User: What surface of the target does this minibinder cover? The target is a DUF5329 domain-containing protein from Gammaproteobacteria.

Target sequence: MKYLILPLALISTSVFASDTLSKSEKGEVELMLAEAASKLIYLERDCGKPMDKQKFKELAKIKAFSEGFTTIEGISWERVKRKAHKGYGALKIEAPVGELCEQYKADIKGNYRFLKEH

Starting binder, 72 residues: QRPDRLLSQAELEAYIERLIEAHQADPTSVTLEDLQYVIAQMARHGGVNDRIIHLTARLLDLLREARRRARQ

Here is the predicted structure of the unmutated complex.
Amino acid sequence: MKYLILPLALISTSVFASDTLSKSEKGEVELMLAEAASKLIYLERDCGKPMDKQKFKELAKIKAFSEGFTTIEGISWERVKRKAHKGYGALKIEAPVGELCEQYKADIKGNYRFLKEH
Amino acid sequence: QRPDRLLSQAELEAYIERLIEAHQADPTSVTLEDLQYVIAQMARHGGVNDRIIHLTARLLDLLREARRRARQ
């Protein structure tokens, strides 16, 4: 990989100097948020554990920072929403509805360790 | 002044408020390490109240904006 590293040498560091996400980073953040959001939709709709949009966006900023991203500016919330709803549909058919509430609650706690459980 | 012990949620809330006040007085006084410390404290609690989440997100926005201005 020495050959490939030279063409990419320091270009990604220059991009991060402007405190904006690269195209690859936007996709990565969008997928991470969509996966979490699909489980939050499940928890709200099928487990009675709602979370408002402002709180989710605050958690998304903190989560992205904890993963090494300095910002979430420039992501497409429409792509996140679409992927989250598609992912939610898949979760609903993995097991009888409601059966995985404790599992997804635990998954969200693992990804957002600072989110208070009721 | 970053205690190694686990802060109570009230102590952590007050700590974040002090970081925000310090940043407003001097944007160079609060670092990304300070934010990493706050997030580690939040994780050790296994869950924190909504005000701590809100204040942490606000502090992150302030630090990000300060970095952006310093580069322009």

Advisor: It covers a helical face where the target's hydrophobic Leu59, Ile62 and Phe65 lie beside charged Lys55, Glu58 and Lys61, and it reaches target loops around Asp19, Thr71 and Phe114. The binder uses helices 2 and 3 and the loop between them. All structures here are computed rather than measured, so every effect on binding is a prediction.

User: In the model, does N49S/R64E tighten or loosen the complex?

Advisor: It tightens the modelled complex, and this mutant becomes the reference on which further changes are made. Binder loop position 49 has no lasting target contact either way. On helix 3, Glu64 gives up arginine's salt bridge to target Glu73 but hydrogen-bonds to target Thr71, while binder Arg67 shifts from target Asp19 to the Thr70 backbone. These bonds may outweigh the nearby like charges, though neither change is tested alone.

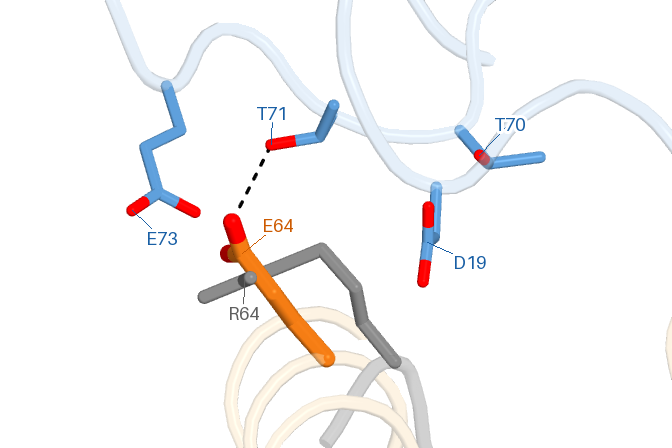
R64E near target Asp19, Thr70, Thr71 and Glu73, with the old side chain gray, the new one orange and target residues blue. Throughout, dashed lines are the polar contacts of just the one model drawn; some don't hold up in repeat predictions, and the text doesn't count them.

User: Is binding preserved, improved or reduced following A43Q?

Advisor: Preserved, in the prediction, so the reference stays. On helix 2, Gln43 reaches target Tyr112 where alanine has no steady partner, and binder Ile39 meets target Ser66, without evident benefit.

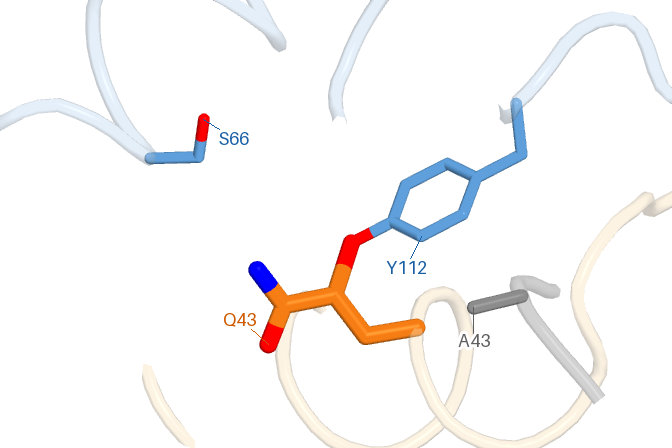
A43Q with target Ser66 and Tyr112.

User: Is D50N something I'd regret ordering?

Advisor: Not really; predicted binding is about the same. Early in helix 3, a salt bridge to target Lys55 becomes a hydrogen bond, suggesting that a neutral polar partner suffices. The reference keeps Asp50.

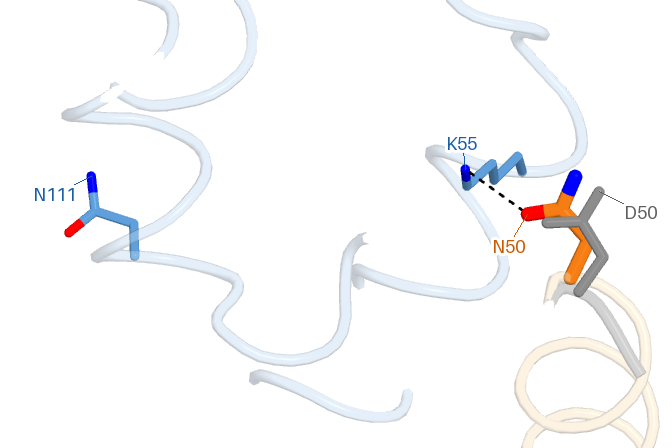
D50N with target Lys55 and Asn111.

User: Does L60K tighten or loosen the modelled complex?

Advisor: It loosens it greatly in the model. Leu60, on binder helix 3, nestles against target Lys61, Ile62 and Phe65. Lysine retains only Phe65 of these and bonds to the target's Thr70 backbone, which binder Arg67 releases. A charge probably suits this largely nonpolar patch poorly.

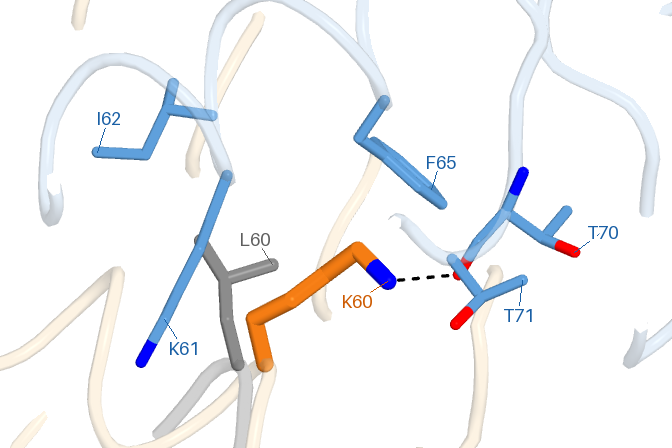
L60K with target Lys61, Ile62, Phe65 and Thr70.

User: What happens to binding following I53L/L60R?

Advisor: It is predicted to fall sharply. In the reference, Ile53 on helix 3 rests against target Leu59 and Ile62, but the mutant cannot be placed reliably, so its contacts are unknown. A charge at binder position 60 is a plausible cause, although I53L may contribute.

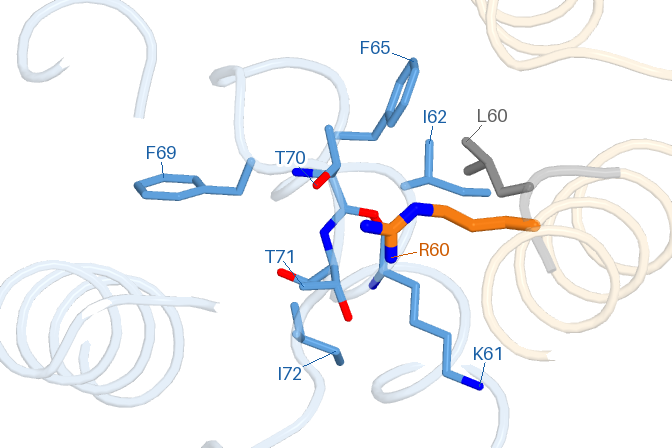
L60R with target Lys61, Ile62, Phe65 and neighboring residues.

User: Would I regret ordering A43W/L60M?

Advisor: Not really; expected binding hardly moves, and the reference stands. Binder Met60 keeps leucine's partners, consistent with a need for hydrophobic character. Binder Trp43 adds contact with target Arg113 and Phe114, yet the pair brings no net gain.

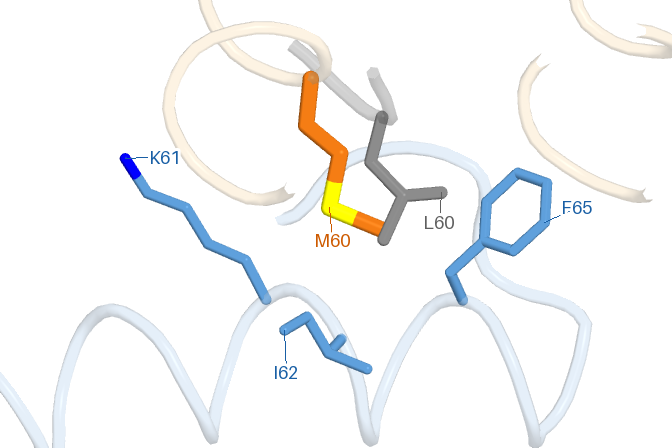
L60M with target Lys61, Ile62 and Phe65.

User: Does A57G/D61E make the complex tighter or looser?

Advisor: Much looser, by prediction. Binder Ala57 sits against target Glu58, whereas glycine only grazes target Ile62. Binder Glu61 preserves aspartate's salt bridge to target Lys61, and new polar contacts appear elsewhere. Glycine may cost both packing and stability in helix 3, but its effect is not isolated.

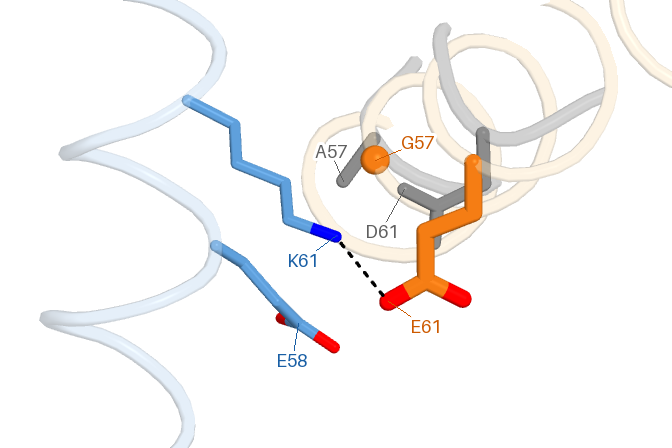
A57G/D61E with target Glu58 and Lys61.

User: Is binding preserved, improved or reduced with L35I/E64L?

Advisor: Preserved in the model, and neither change is kept. On helix 2, Ile35 makes less contact with target Phe65 than leucine does. Binder Leu64 still lies against target Thr71, losing the hydrogen bond but also the like charge beside target Glu73. Those effects may offset each other.

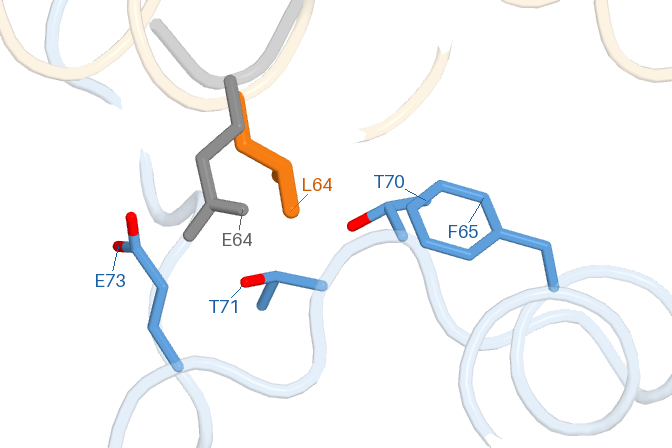
E64L with target Phe65, Thr70, Thr71 and Glu73.

User: Is I39M/R71H an order I'd regret?

Advisor: Probably; predicted binding gets worse. On helix 2, Met39 keeps target Phe65 and adds Ile62. Near the end of helix 3, however, Arg71's salt bridge to target Asp19 dwindles to a glancing touch from histidine. That loss could explain the result, though either change may be responsible.

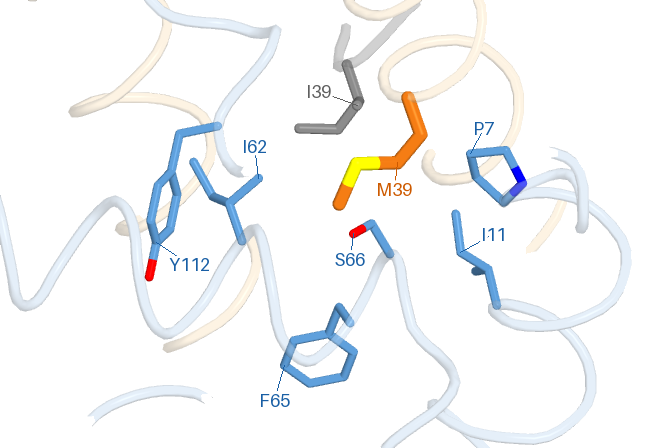
I39M with target Ile62, Phe65, Ser66 and nearby residues.

User: Does R67V/R71N tighten or loosen things?

Advisor: It loosens the computed complex. Both binder arginines lie against target Asp19, with Arg67 also bonding to the target's Thr70 backbone. Their replacements turn elsewhere, valine to target Phe16 and asparagine to the Ala17 backbone. Long, positive side chains seem better suited to this acidic spot.

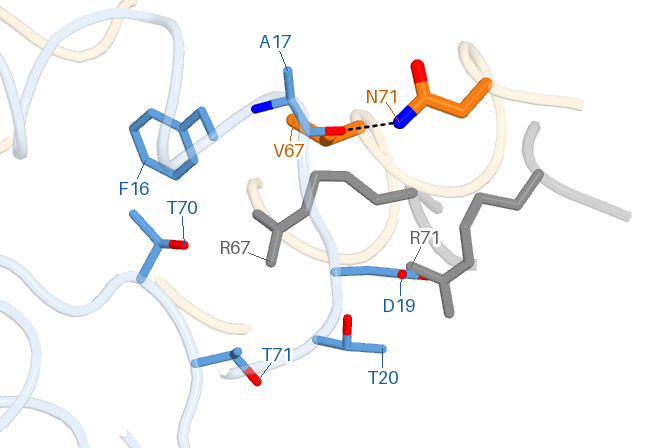
R67V/R71N with target Phe16, Ala17, Asp19 and Thr70.

User: How does binding fare following H54Y/T56I?

Advisor: It is reduced in the prediction. On helix 3, His54 hydrogen-bonds to target Glu58, which tyrosine merely brushes here. Binder position 56 meets target Ile62 as either threonine or isoleucine. The contacts do not establish which change carries the cost.

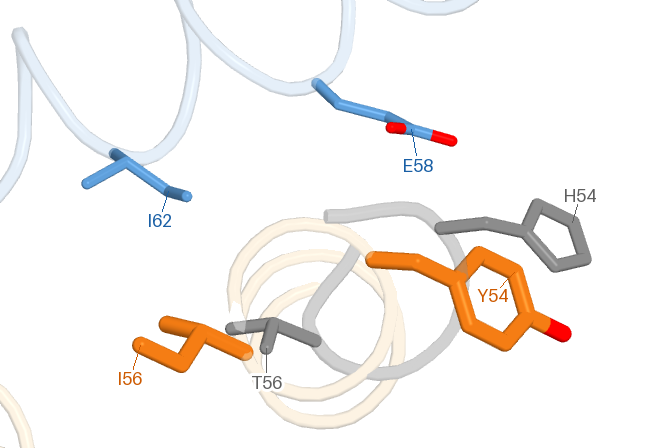
H54Y/T56I with target Glu58 and Ile62.

User: Would I regret A57H, binding-wise?

Advisor: Probably; modelled binding gets far worse. Histidine keeps alanine's contact with target Glu58 and adds Lys61, while the binder loop gains backbone hydrogen bonds, so lost contacts are not the explanation. Together with the glycine mutant, this suggests that the position needs a small, helix-favoring side chain.

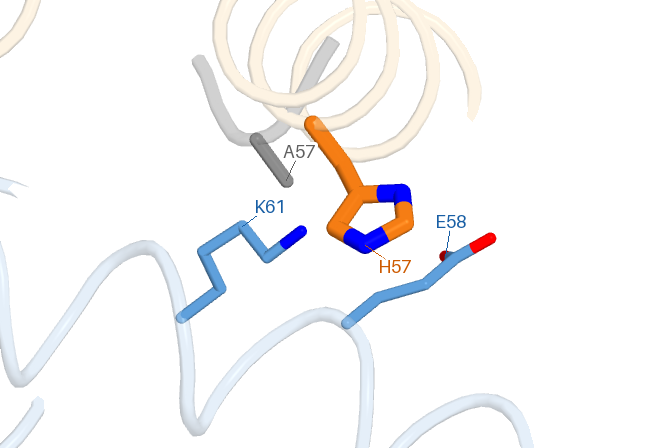
A57H with target Glu58 and Lys61.

User: In the model, does L60E/R67K tighten or loosen the complex?

Advisor: It loosens the predicted complex. Both positions keep their partners: Glu60 lies against target Lys61, Ile62 and Phe65, and Lys67 meets target Asp19 and Thr70. The likelier cost is stripping water from a carboxylate against a hydrophobic surface, though the changes are not separated.

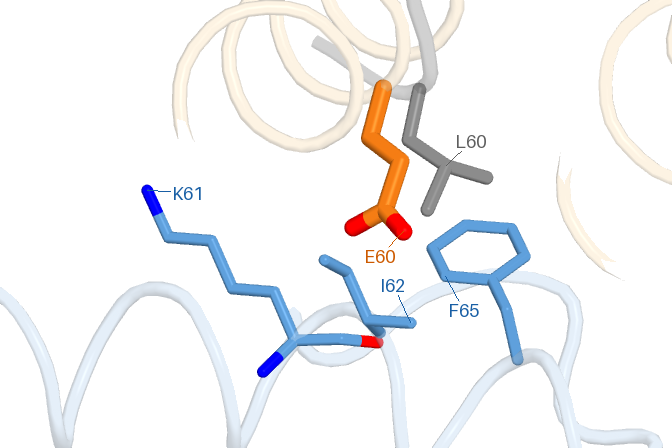
L60E with target Lys61, Ile62 and Phe65.

User: Is binding preserved, improved or reduced following A43I/H54Y?

Advisor: Improved, by prediction, and both changes join the reference. Binder Ile43 reaches target Arg113, while Tyr54 leans on target Glu58 without histidine's hydrogen bond. The binder loop gains backbone bonds from Gly46 to target Lys109 and from Val48 to target Phe114. Since H54Y also appears in a poorer mutant, its companion seems to matter, but the credit belongs to the pair.

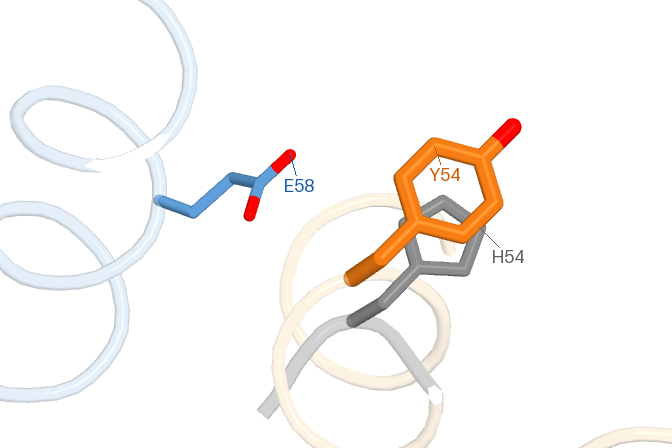
H54Y with target Glu58.

User: Is V48E something I'd regret ordering?

Advisor: Probably; expected binding drops steeply. Binder Val48 pairs its backbone with that of target Phe114, and with glutamate the model finds no dependable bound arrangement. The charge may disturb this loop, but there are no reliable contacts to confirm it.

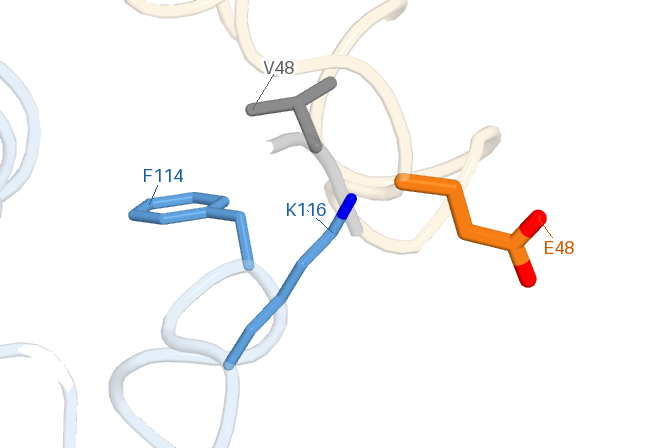
V48E with target Phe114 and Lys116.

User: Does E64K tighten or loosen the complex?

Advisor: It loosens the modelled complex severely. Binder Lys64 gains a salt bridge to target Glu73 but loses glutamate's hydrogen bonds to target Thr71 and the Ile72 and Glu73 backbone. Binder Met42 and Ile53 also lose target Ile62. As with the starting arginine, a positive side chain appears to suit this target loop poorly, despite the opposite charge nearby.

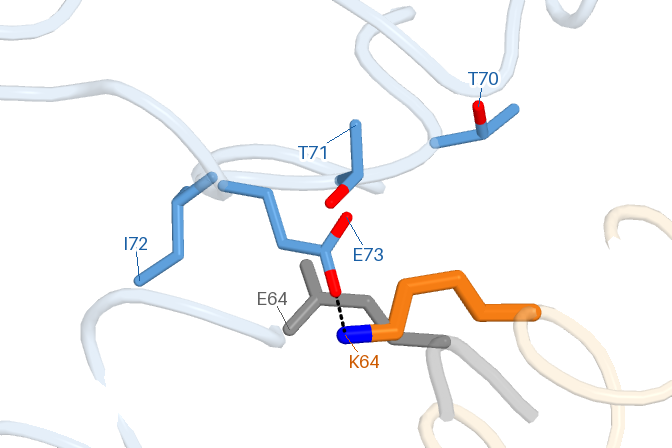
E64K with target Thr70, Thr71, Ile72 and Glu73.

User: What becomes of binding with Y54R/E64Q?

Advisor: It is predicted to be preserved, leaving the reference in place. Binder Arg54 takes over tyrosine's contact with target Glu58. Binder Gln64 stays against target Thr71 and hydrogen-bonds to Glu73, suggesting that a negative charge is optional here.

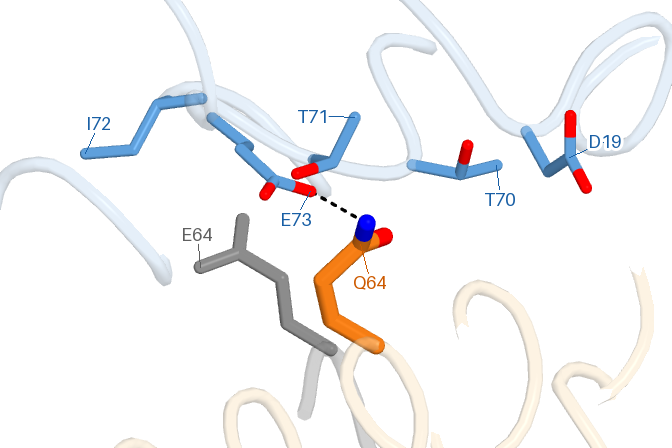
E64Q with target Asp19, Thr70, Thr71, Ile72 and Glu73.

User: Would I regret ordering L60I?

Advisor: No, it greatly improves predicted binding and enters the reference. Isoleucine touches the same target residues as leucine: Lys61, Ile62 and Phe65. Binder Ile39 gains contact with target Ser66 and binder Arg71 with target Asp19, while some other contacts lapse. Branching closer to the backbone may fit this patch better, though the contacts alone do not explain so large a gain.

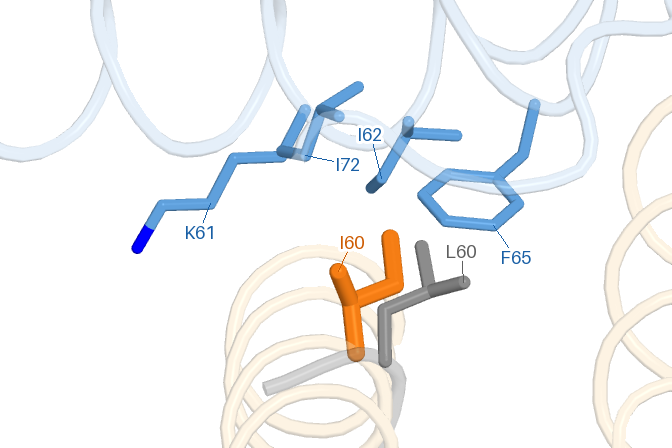
L60I with target Lys61, Ile62, Phe65 and Ile72.

User: Does L32H tighten or loosen the complex?

Advisor: Neither; modelled binding is about the same, so Leu32 stays. On helix 2, histidine keeps leucine's contacts with target Phe65 and Thr70. Binder Gln36 gains a hydrogen bond to the target's Phe65 backbone, while binder Arg71 loses its salt bridge to target Asp19, possibly an even trade.

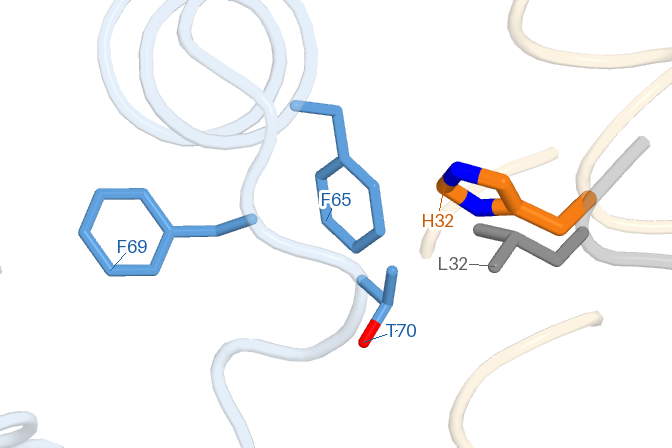
L32H with target Phe65, Phe69 and Thr70.

User: Which design comes out best overall?

Advisor: The one carrying A43I/N49S/H54Y/L60I/R64E. It is predicted to bind far better than the start, with a confidently modelled interface.

Its sequence: QRPDRLLSQAELEAYIERLIEAHQADPTSVTLEDLQYVIAQMIRHGGVSDRIIYLTARLIDLLEEARRRARQ

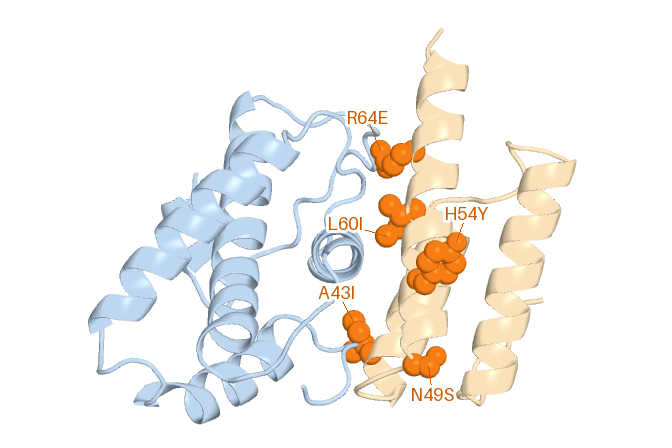
The final complex, with the target pale blue, the binder pale orange and side chains that differ from the start as orange spheres.

User: So what does this target want from a binder?

Advisor: The predictions favor a hydrophobic center over target Ile62 and Phe65, formed by binder Leu35, Ile39, Met42, Ile53 and especially position 60. Isoleucine does best there, and every mutant with a charge there does worse. They also favor keeping alanine at binder position 57 and valine at 48, where the loop pairs with target Phe114.

Around that center, they favor binder Ile43 together with Tyr54, and arginines at 67 and 71 facing target Asp19. Binder position 64 does well with glutamate and appears to tolerate glutamine or leucine, while positions 32 and 50 accept the alternatives tried. The things to avoid in the binder are charge at 60, glutamate at 48, histidine and probably glycine at 57, and a positive side chain at 64, even when it offers a salt bridge.